The target was the TetR/AcrR family transcriptional repressor of the nem operon from Methylohalomonas lacus.

Target sequence: MTAGRPNSYEIERVIDQATQVFWRQGYQATSIADLLDATQLSRSSLYQAFSNKENLFSRCLQNYCDDLAAQLRQQLADAETGRAFIETTFMQVARGADDPQLRLGCLAMNTAIELGHEDTALAQQAHAGLQQFADIFTAAIRRGQSEQVIAATLDADALGYYLVSGMCGLRTLLKCGAGRSRAEGVARQVLAALD

Starting nanobody, numbered sequentially along the chain: QVKLEESGGGLVQAGGSLRLSCAASGRTSFIKREGWFRQTPGKERELVAAINLRGDTIHYADSVKGRFTISRDNAKSTVYLQMNSLKPEDTAVYYCAARLYLRFSYYWGPGTQVTVSS

The two are predicted to dock like this:
């Protein structure tokens, strides 16, 4: 039996593999056996590293949210305007309708839907992740207002949360098989809120 | 999809230097972090050095600290590993690796052989 304390690279790999399983199957439908198969860990090693399924999922969800937030912040920093960032983000999702990762939906929203009724720590964690994304969109809107490409009279906080709702809805439609033309039309309607 | 190609490997005498390069192509704007791993026959692949896109977070394995330097040229989408004071124990296949946001796995280059003769 292994020592039960994988190095940091091994921990990262395990979290990566577990994230893919949870993202495809959801929290409740994923068994410990599924996780052992995907990660190639012994049962004792998995429990030694993470204690239980809930803790492992919590690590996966946090890693997902941090990753998405970091990507969005980088894209905002690289964008010519706050408005351009928002437009590009939505249109890239809509035009990527055949990307298998986009068809999985947003792990944070999927978790909120699956567990939100249960007042759990995981549900609260998913909500915090969605708020983090809303804050980034709000920052993008405020930047666009200062750049005079988004009207200064619009409520940036409300719009930030609206954009998260719109993005999650768009990704859910892709998950359900919506084609590129339908996805682009939806994205344009969501983006019209910036006018 | 990211494609990684290493260059700069070869044979060098102990105490010598080599510089490895890893050119990335494809969806390089989505790269979160890049690094170098190495593997000797019969052993698991081990992390040598890693660098994030901004260049402000760098990690080295203890065995190479002070001898190896990782750097990146964002304009060329290229990561370098400067290897100084090479030892026979550094002999391995060196793999470039990239981790993209939201992919939760590494993309790997085909590897380049580094051989350090005594």
């Amino acid at each position: 039996m292994t020592a039960g304390r994988p190095n940091s690279y091994e921990i990262e790999r395990v979290i990566d593999q577990a994230t893919q399983v949870f993202w495809r199957q959801g929290y409740q439908a994923t068994s410990i056996a599924d996780l052992l198969d995907a990660t190639q860990l012994s049962r004792s090693s998995l429990y030694q590293a993470f204690s239980n399924k809930e803790n492992l999922f919590s690590r996966c969800l946090q890693n997902y949210c941090d990753d998405l937030a970091a990507q969005l912040r980088q894209q905002l920093a690289d964008a010519e305007t706050g408005r351009a960032f928002i437009e590009t983000t939505f249109m890239q999702v809509a035009r990527g309708a055949d990307d298998p990762q986009l068809r999985l939906g947003c792990l944070a929203m999927n978790t909120a839907i699956e567990l939100g009724h249960e007042d759990t720590a995981l549900a609260q964690q998913a909500h915090a992740g969605l708020q983090q994304f809303a804050d980034i969109f709000t920052a993008a809107i405020r930047r666009g207002q200062s750049e005079q490409v988004i009207a200064a009279t619009l409520d940036a906080d409300a719009l930030g949360y609206y954009l998260v709702s719109g993005m999650c809805g768009l990704r859910t439609l892709l998950k359900c098989g919506a084609g590129r033309s339908r996805a682009e039309g939806v994205a344009r309607q969501v983006l019209a809120a910036l006018d | 999809q990211v494609k990684l190609e290493e260059s700069g490997g070869g044979l060098v005498q102990a105490g010598g230097s080599l510089r490895l390069s890893c050119a990335a192509s494809g969806r390089t704007s989505f790269i979160k972090r890049e690094g170098w791993f190495r593997q000797t026959p019969g052993k698991e692949r081990e992390l040598v050095a890693a660098i994030n896109l901004r260049g402000d977070t760098i990690h080295y394995a203890d065995s190479v600290k002070g001898r190896f330097t990782i750097s990146r040229d964002n304009a060329k989408s290229t990561v370098y590993l400067q290897m100084n004071s090479l030892k026979p124990e550094d002999t391995a296949v060196y793999y470039c690796a990239a981790r993209l946001y939201l992919r939760f796995s590494y993309y790997w280059g085909p590897g380049t052989q580094v051989t350090v003769s005594s």

Every complex described here was modeled, and every binding outcome is a prediction drawn from those models rather than a measurement.

## Round 1: positions 57 and 102

Serine in place of Thr57 (CDR2) and valine in place of Leu102 (CDR3) gave a better predicted binder than the starting design, and this variant became the reference. Position 57 made no stable contact either way. Valine kept leucine's packing against target Tyr64, Asp67 and Leu68 and its backbone hydrogen bond to Asp67, while also reaching Trp23. Binder Arg99 gained a salt bridge to target Asp67, although some packing was lost elsewhere.

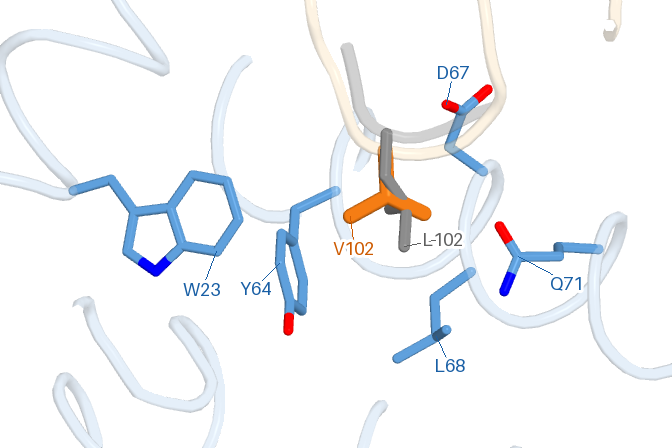
Valine (orange) in place of Leu102 (gray), with target Trp23, Tyr64, Asp67 and Leu68 in blue. These views use one predicted model apiece and draw its polar contacts as dashes; some don't hold up in repeat predictions, and the text doesn't count them.

## Round 2: positions 52 and 103

With tyrosine in place of Asn52 (CDR2) and lysine in place of Arg103 (CDR3), the nanobody was a far poorer predicted binder. Asn52 had made no lasting contact, whereas Arg103 had formed a salt bridge with target Asp99, packed against Gln101 and hydrogen-bonded through its backbone to Gln20. The variant could not be placed reliably, so neither replacement could be singled out.

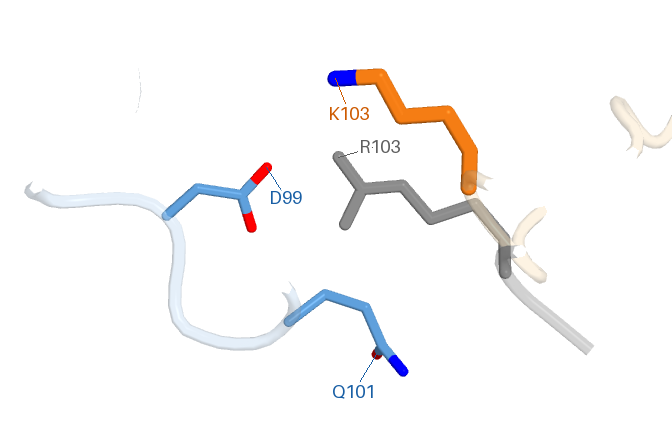
Lysine in place of Arg103, with target Asp99 and Gln101.

## Round 3: positions 100 and 103

A far poorer predicted binder also resulted from histidine in place of Leu100 and lysine in place of Arg103, both in CDR3. Leu100 had only grazed target Asp67. Lysine retains arginine's charge but has less reach and hydrogen-bonding capacity, which may have mattered in this reference, though no dependable model emerged to show it.

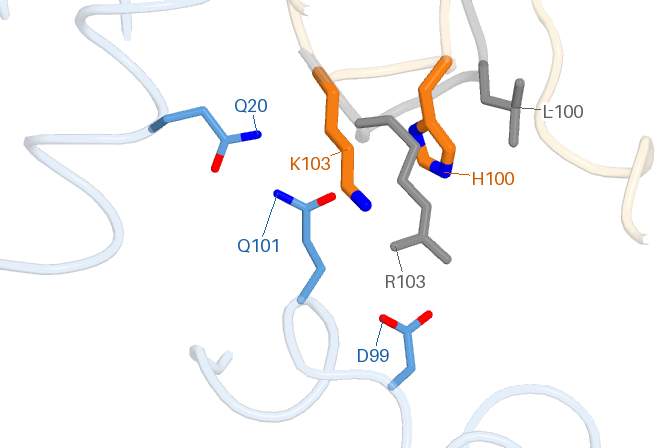
Lysine in place of Arg103 and histidine in place of Leu100, laid onto the earlier pose beside target Gln20, Asp99 and Gln101.

## Round 4: positions 27, 32, 33 and 101

Methionine in place of Arg27, serine in place of Lys32 and alanine in place of Arg33, all in CDR1, together with histidine in place of Tyr101 in CDR3, made a much poorer predicted binder. Lys32 and Arg33 had formed salt bridges with target Asp67 and Glu12, respectively, and Tyr101 had packed against Asp67, Ala70 and Gln71. Removing positive charge from an acidic interface was a plausible cause, but the pose was too uncertain to confirm this.

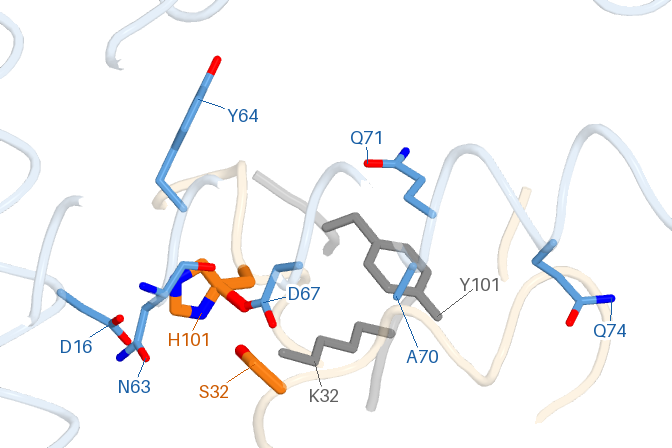
Histidine in place of Tyr101 and serine in place of Lys32, with target Asn63, Asp67, Ala70 and Gln71.

## Round 5: positions 52, 99, 101 and 102

This round put tyrosine in place of Asn52, lysine in place of Arg99, and leucine in place of both Tyr101 and Val102. The variant was a better predicted binder and became the reference. In a shifted pose, Tyr52 packed against and hydrogen-bonded to target Glu12, while Lys99 kept the salt bridge to Asp16 but not that to Asp67. Leu101 covered the same residues as tyrosine had, and Leu102 lost Trp23 but added a backbone hydrogen bond to target Gln101.

Binder Ser29 now lay against target Gln74, and Phe30 against Gln74 and Gln75, whereas Arg103 lost its former partners. The wider footprint may have outweighed that loss.

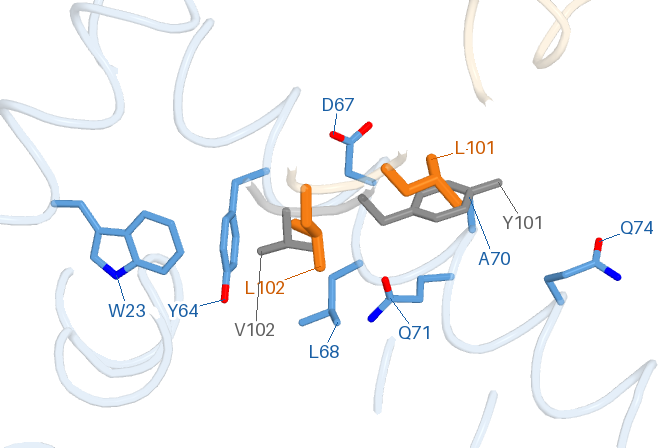
Leucine in place of both Val102 and Tyr101, with target Tyr64, Asp67, Leu68, Ala70 and Gln71.

## Round 6: positions 30 and 34

Leucine in place of Phe30 and alanine in place of Glu34, both in CDR1, yielded a poorer predicted binder. The phenyl ring had spanned target Gln71, Gln74 and Gln75, and the smaller leucine missed Gln75, suggesting that this surface suited a broad side chain. Position 34 had no persistent contact in either form, but the binder's framework residue Phe37 lost its packing against target Tyr9.

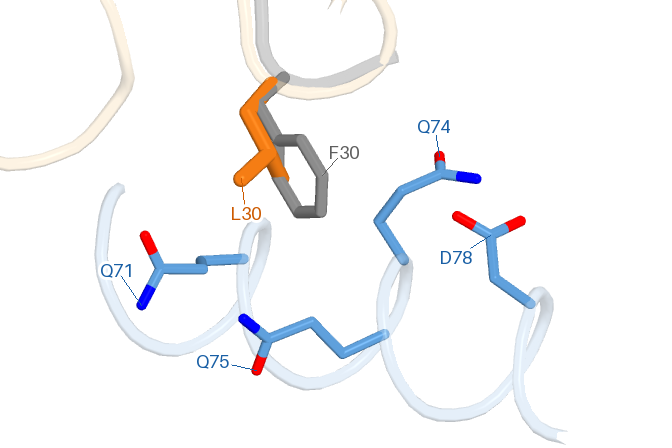
Leucine in place of Phe30, with target Gln71, Gln74 and Gln75.

## Round 7: positions 101 and 104

The nanobody was a far poorer predicted binder with isoleucine in place of Leu101 and lysine in place of Phe104 (CDR3). Phe104 had rested against target Asp16, Thr19, Gln20 and Trp23. Lysine retained only Gln20 and brought its charge close to target Arg24, probably adding repulsion to the loss of aromatic packing. Isoleucine no longer reached target Ala70, and despite new salt bridges elsewhere, binder Arg33 lost its own to Glu12.

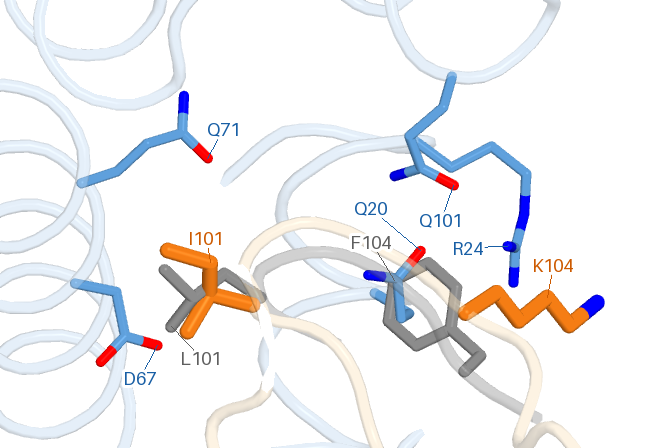
Lysine in place of Phe104 and isoleucine in place of Leu101, with the old binder laid onto the new pose beside target Gln20, Arg24, Asp67 and Gln71.

## Round 8: positions 104 and 106

Tyrosine in place of Phe104 and aspartate in place of Tyr106 (CDR3) produced a better predicted binder, which became the reference. Tyr104 preserved the ring's packing. Asp106 gave up contact with target Tyr9 and sat near the like charge of Glu12, so the local contacts did not explain the gain. Elsewhere, binder Lys32 acquired a hydrogen bond to target Asn63, and Leu102 gained packing against Gln71 while losing its bond to Gln101.

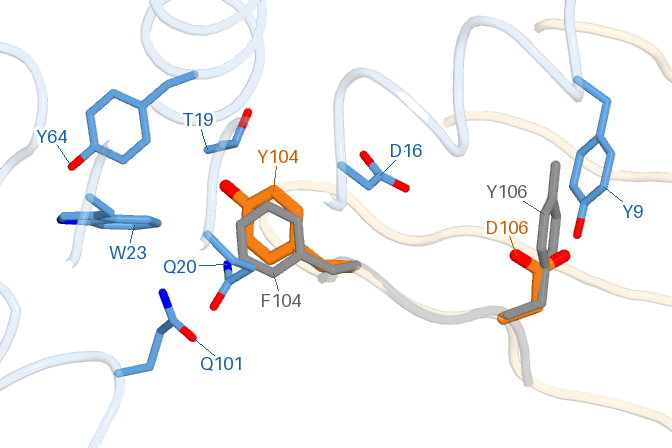
Tyrosine in place of Phe104 and aspartate in place of Tyr106, with target Tyr9, Asp16, Thr19, Gln20 and Trp23.

## Round 9: positions 101 and 103

Combining phenylalanine in place of Leu101 with lysine in place of Arg103 gave a much poorer predicted binder. Leu101 had fitted against target Asp67, Ala70 and Gln71, while Arg103 by now only brushed Asp16. A rigid ring at 101 may have suited this pose less well, but without a credible model the cause remained open.

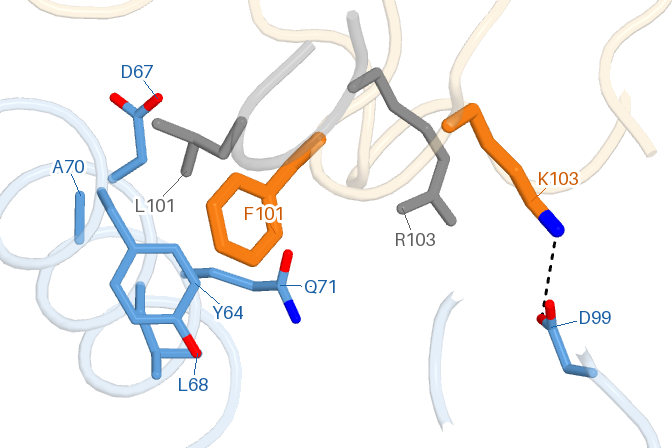
Phenylalanine in place of Leu101 and lysine in place of Arg103, with target Asp67, Ala70, Gln71 and Asp99.

## Round 10: positions 27 and 52

The variant carrying valine in place of Arg27 and arginine in place of Tyr52 was a far poorer predicted binder. Arg27 had scarcely met target Gln75, and valine made no stable contact. Tyr52 had hydrogen-bonded to target Ser8 and Glu12; arginine formed a salt bridge with Glu12 but left Ser8. The pose shifted, and binder Lys99 lost its own salt bridge to Glu12, so the added charge may merely have displaced an existing partner.

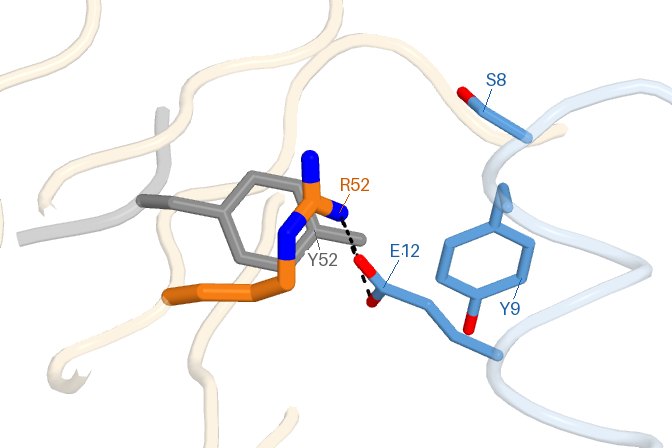
Arginine in place of Tyr52, with target Ser8, Tyr9 and Glu12.

## Round 11: positions 29, 52 and 104

Leucine in place of Ser29 (CDR1), tryptophan in place of Tyr52 and phenylalanine in place of Tyr104 made a better predicted binder, adopted as the reference. Leu29 and Phe104 kept their predecessors' contacts. Tryptophan packed across target Ser8, Tyr9 and Glu12 and still hydrogen-bonded to Glu12, while binder His59 gained packing and a hydrogen bond with target Asn7. Fuller coverage of this N-terminal patch was a likely contributor, although the replacements were not tested separately.

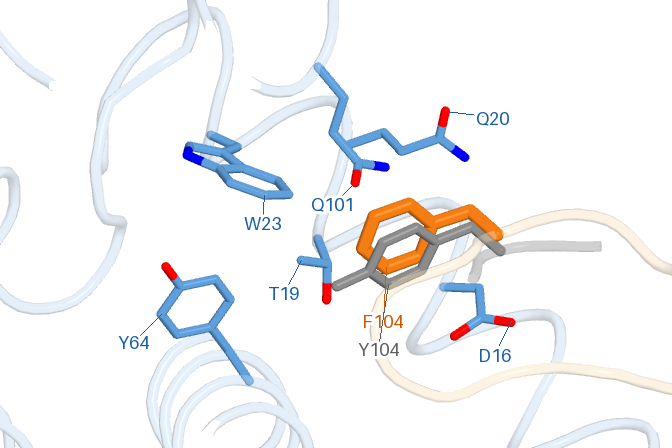
Phenylalanine in place of Tyr104, with target Asp16, Thr19, Gln20 and Trp23.

## Round 12: positions 29 and 103

Glutamate in place of Leu29 and lysine in place of Arg103 left a comparable predicted binder, and the reference was retained. Glu29 still packed against target Gln74, though near the like charge of Asp78. Lysine lost arginine's hydrogen bond to target Gln101 and only skimmed Asp16. Arginine therefore appeared dispensable here, which cautioned against blaming lysine alone for the earlier setbacks.

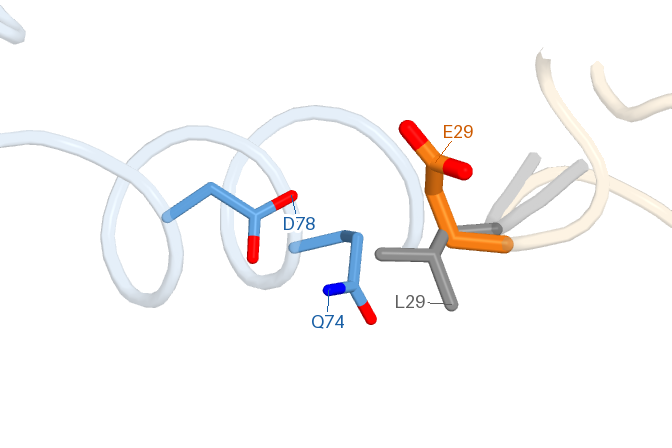
Glutamate in place of Leu29, with target Gln74 and Asp78.

## Round 13: positions 54, 103 and 104

A much poorer predicted binder came from phenylalanine in place of Arg54 (CDR2), asparagine in place of Arg103 and tyrosine in place of Phe104. As the pose shifted, position 54 lost its packing against target Ala70 and position 103 its hydrogen bond to Gln101, leaving each with only a glancing contact. Tyr104 packed as phenylalanine had, so removing two positive charges near an acidic surface seemed the likelier explanation.

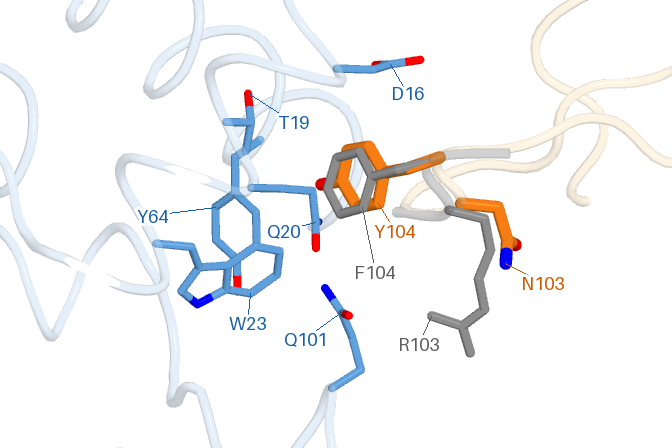
Tyrosine in place of Phe104 and asparagine in place of Arg103, with target Asp16, Thr19, Gln20, Trp23 and Gln101.

## Round 14: positions 101 and 104

With tyrosine in place of both Leu101 and Phe104, the design was a poorer predicted binder. Tyr101 missed target Gln71, and Tyr104 exchanged Thr19 for Gln101. Hydrogen bonds from the binder's Leu102 backbone to target Asp67 and from Arg103 to target Gln101 also disappeared. Each tyrosine had featured in an earlier reference, so their combined bulk may have unsettled the loop in this setting.

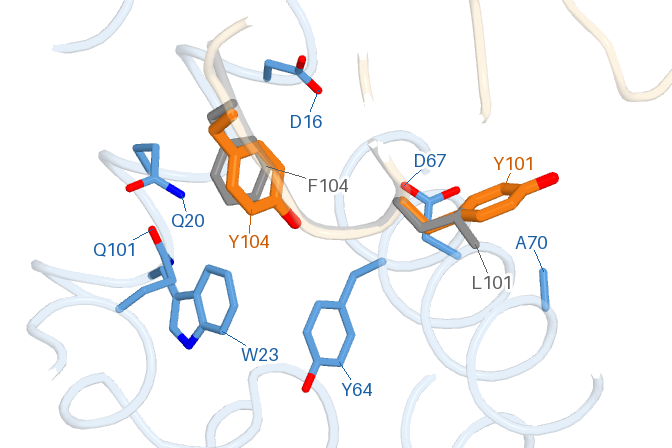
Tyrosine in place of both Phe104 and Leu101, with target Asp16, Gln20, Trp23, Asp67, Ala70 and Gln101.

## Round 15: positions 30 and 102

Leucine in place of Phe30 and arginine in place of Leu102 resulted in a far poorer predicted binder. Leu30 touched only target Gln74. Arg102 lost the packing against target Tyr64 and the backbone hydrogen bonds to Asp67 and Gln101, and formed no compensating salt bridge. The site beside Tyr64 and Leu68 apparently suited a compact nonpolar side chain better than a long charged one.

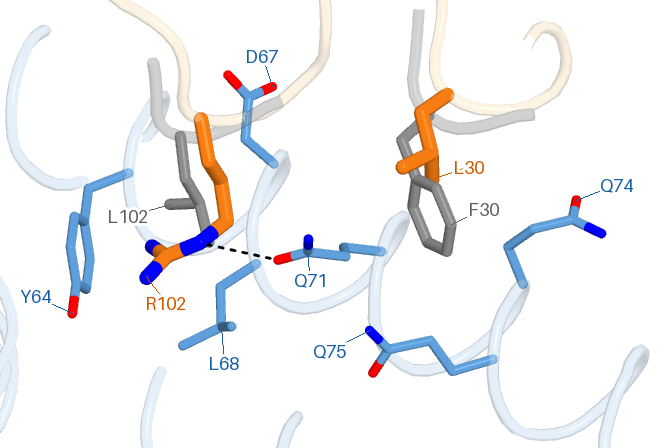
Arginine in place of Leu102 and leucine in place of Phe30, with target Tyr64, Asp67, Leu68, Gln71, Gln74 and Gln75.

## Round 16: positions 32 and 104

The design was a much poorer predicted binder when it carried phenylalanine in place of Lys32 and asparagine in place of Phe104, and no trustworthy pose was found. Phenylalanine could not reproduce lysine's salt bridge to target Asp67 or its hydrogen bond to Asn63, and the small, polar asparagine offered little surface to Trp23. Either loss might have been decisive.

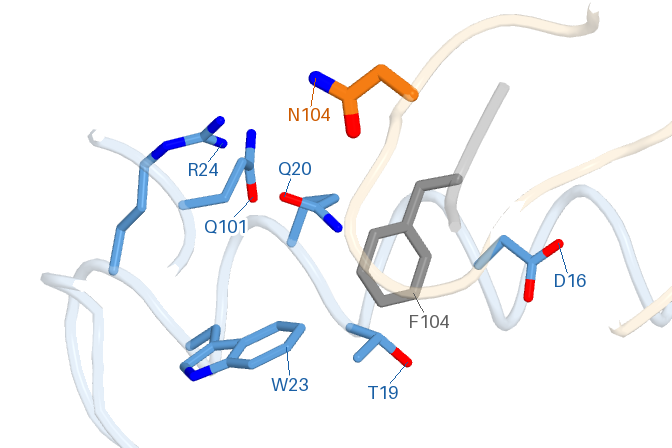
Asparagine in place of Phe104, with target Asp16, Thr19, Gln20 and Trp23.

## Round 17: positions 30, 101, 102 and 104

Histidine in place of Phe30, threonine in place of Leu101, valine in place of Leu102 and glutamine in place of Phe104 gave a far poorer predicted binder. His30 and Thr101 made hydrogen bonds to target Gln75 and Gln71, respectively, but packed less widely. Gln104 retained only target Gln20, and Val102, well seated in round 1, had no stable contact. The new polar bonds apparently could not compensate for the lost packing.

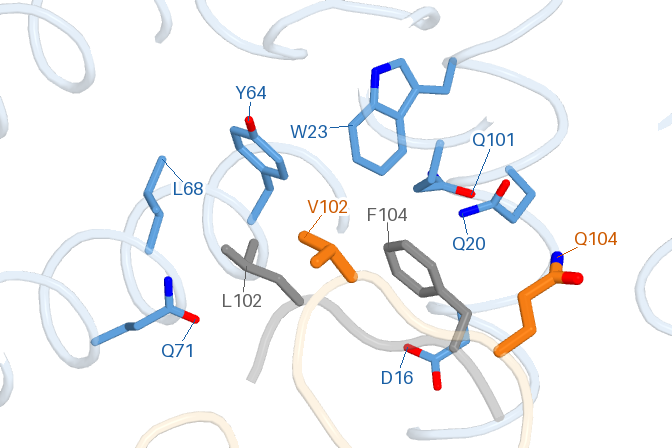
Valine in place of Leu102 and glutamine in place of Phe104, with target Gln20, Trp23, Tyr64 and Leu68.

## The final design and the target's preferences

The best design was that of round 11, a far better predicted binder than the starting nanobody, with a confidently modeled interface. It carried forward Leu29, Trp52, Ser57, Lys99, Leu101 and Asp106, while positions 102 and 104 had returned to their original residues.

Final sequence: QVKLEESGGGLVQAGGSLRLSCAASGRTLFIKREGWFRQTPGKERELVAAIWLRGDSIHYADSVKGRFTISRDNAKSTVYLQMNSLKPEDTAVYYCAAKLLLRFSDYWGPGTQVTVSS

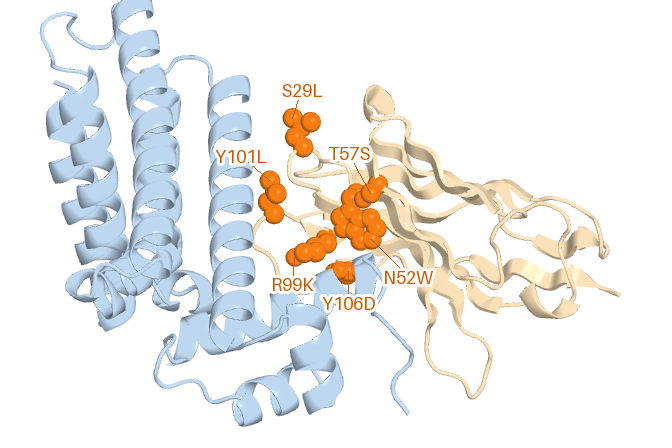
The final complex, with the target in pale blue, the binder in pale orange and side chains that differ from the start as orange spheres.

Because replacements always came in groups, preferences at single positions remained inferences. The predictions favored a CDR3 core with phenylalanine or tyrosine at 104 against target Thr19, Gln20 and Trp23, leucine or valine at 102 against Tyr64 and Leu68, and leucine at 101 against Asp67, Ala70 and Gln71. Flanking this core, they favored phenylalanine at binder position 30 over the target's glutamines and a large, hydrogen-bonding aromatic at 52 beside Ser8, Tyr9 and Glu12. Positive residues at binder positions 32, 33 and 99 complemented target Asp67, Glu12 and Asp16, respectively, while position 29 appeared permissive.

The predictions argued against nonaromatic polar or charged residues at 104, arginine at 52 or 102, a smaller side chain at 30, and removal of the binder's interfacial positive charges. Overall, they favored broad aromatic and aliphatic packing with salt bridges around it, and disfavored trading that packing for additional polar bonds.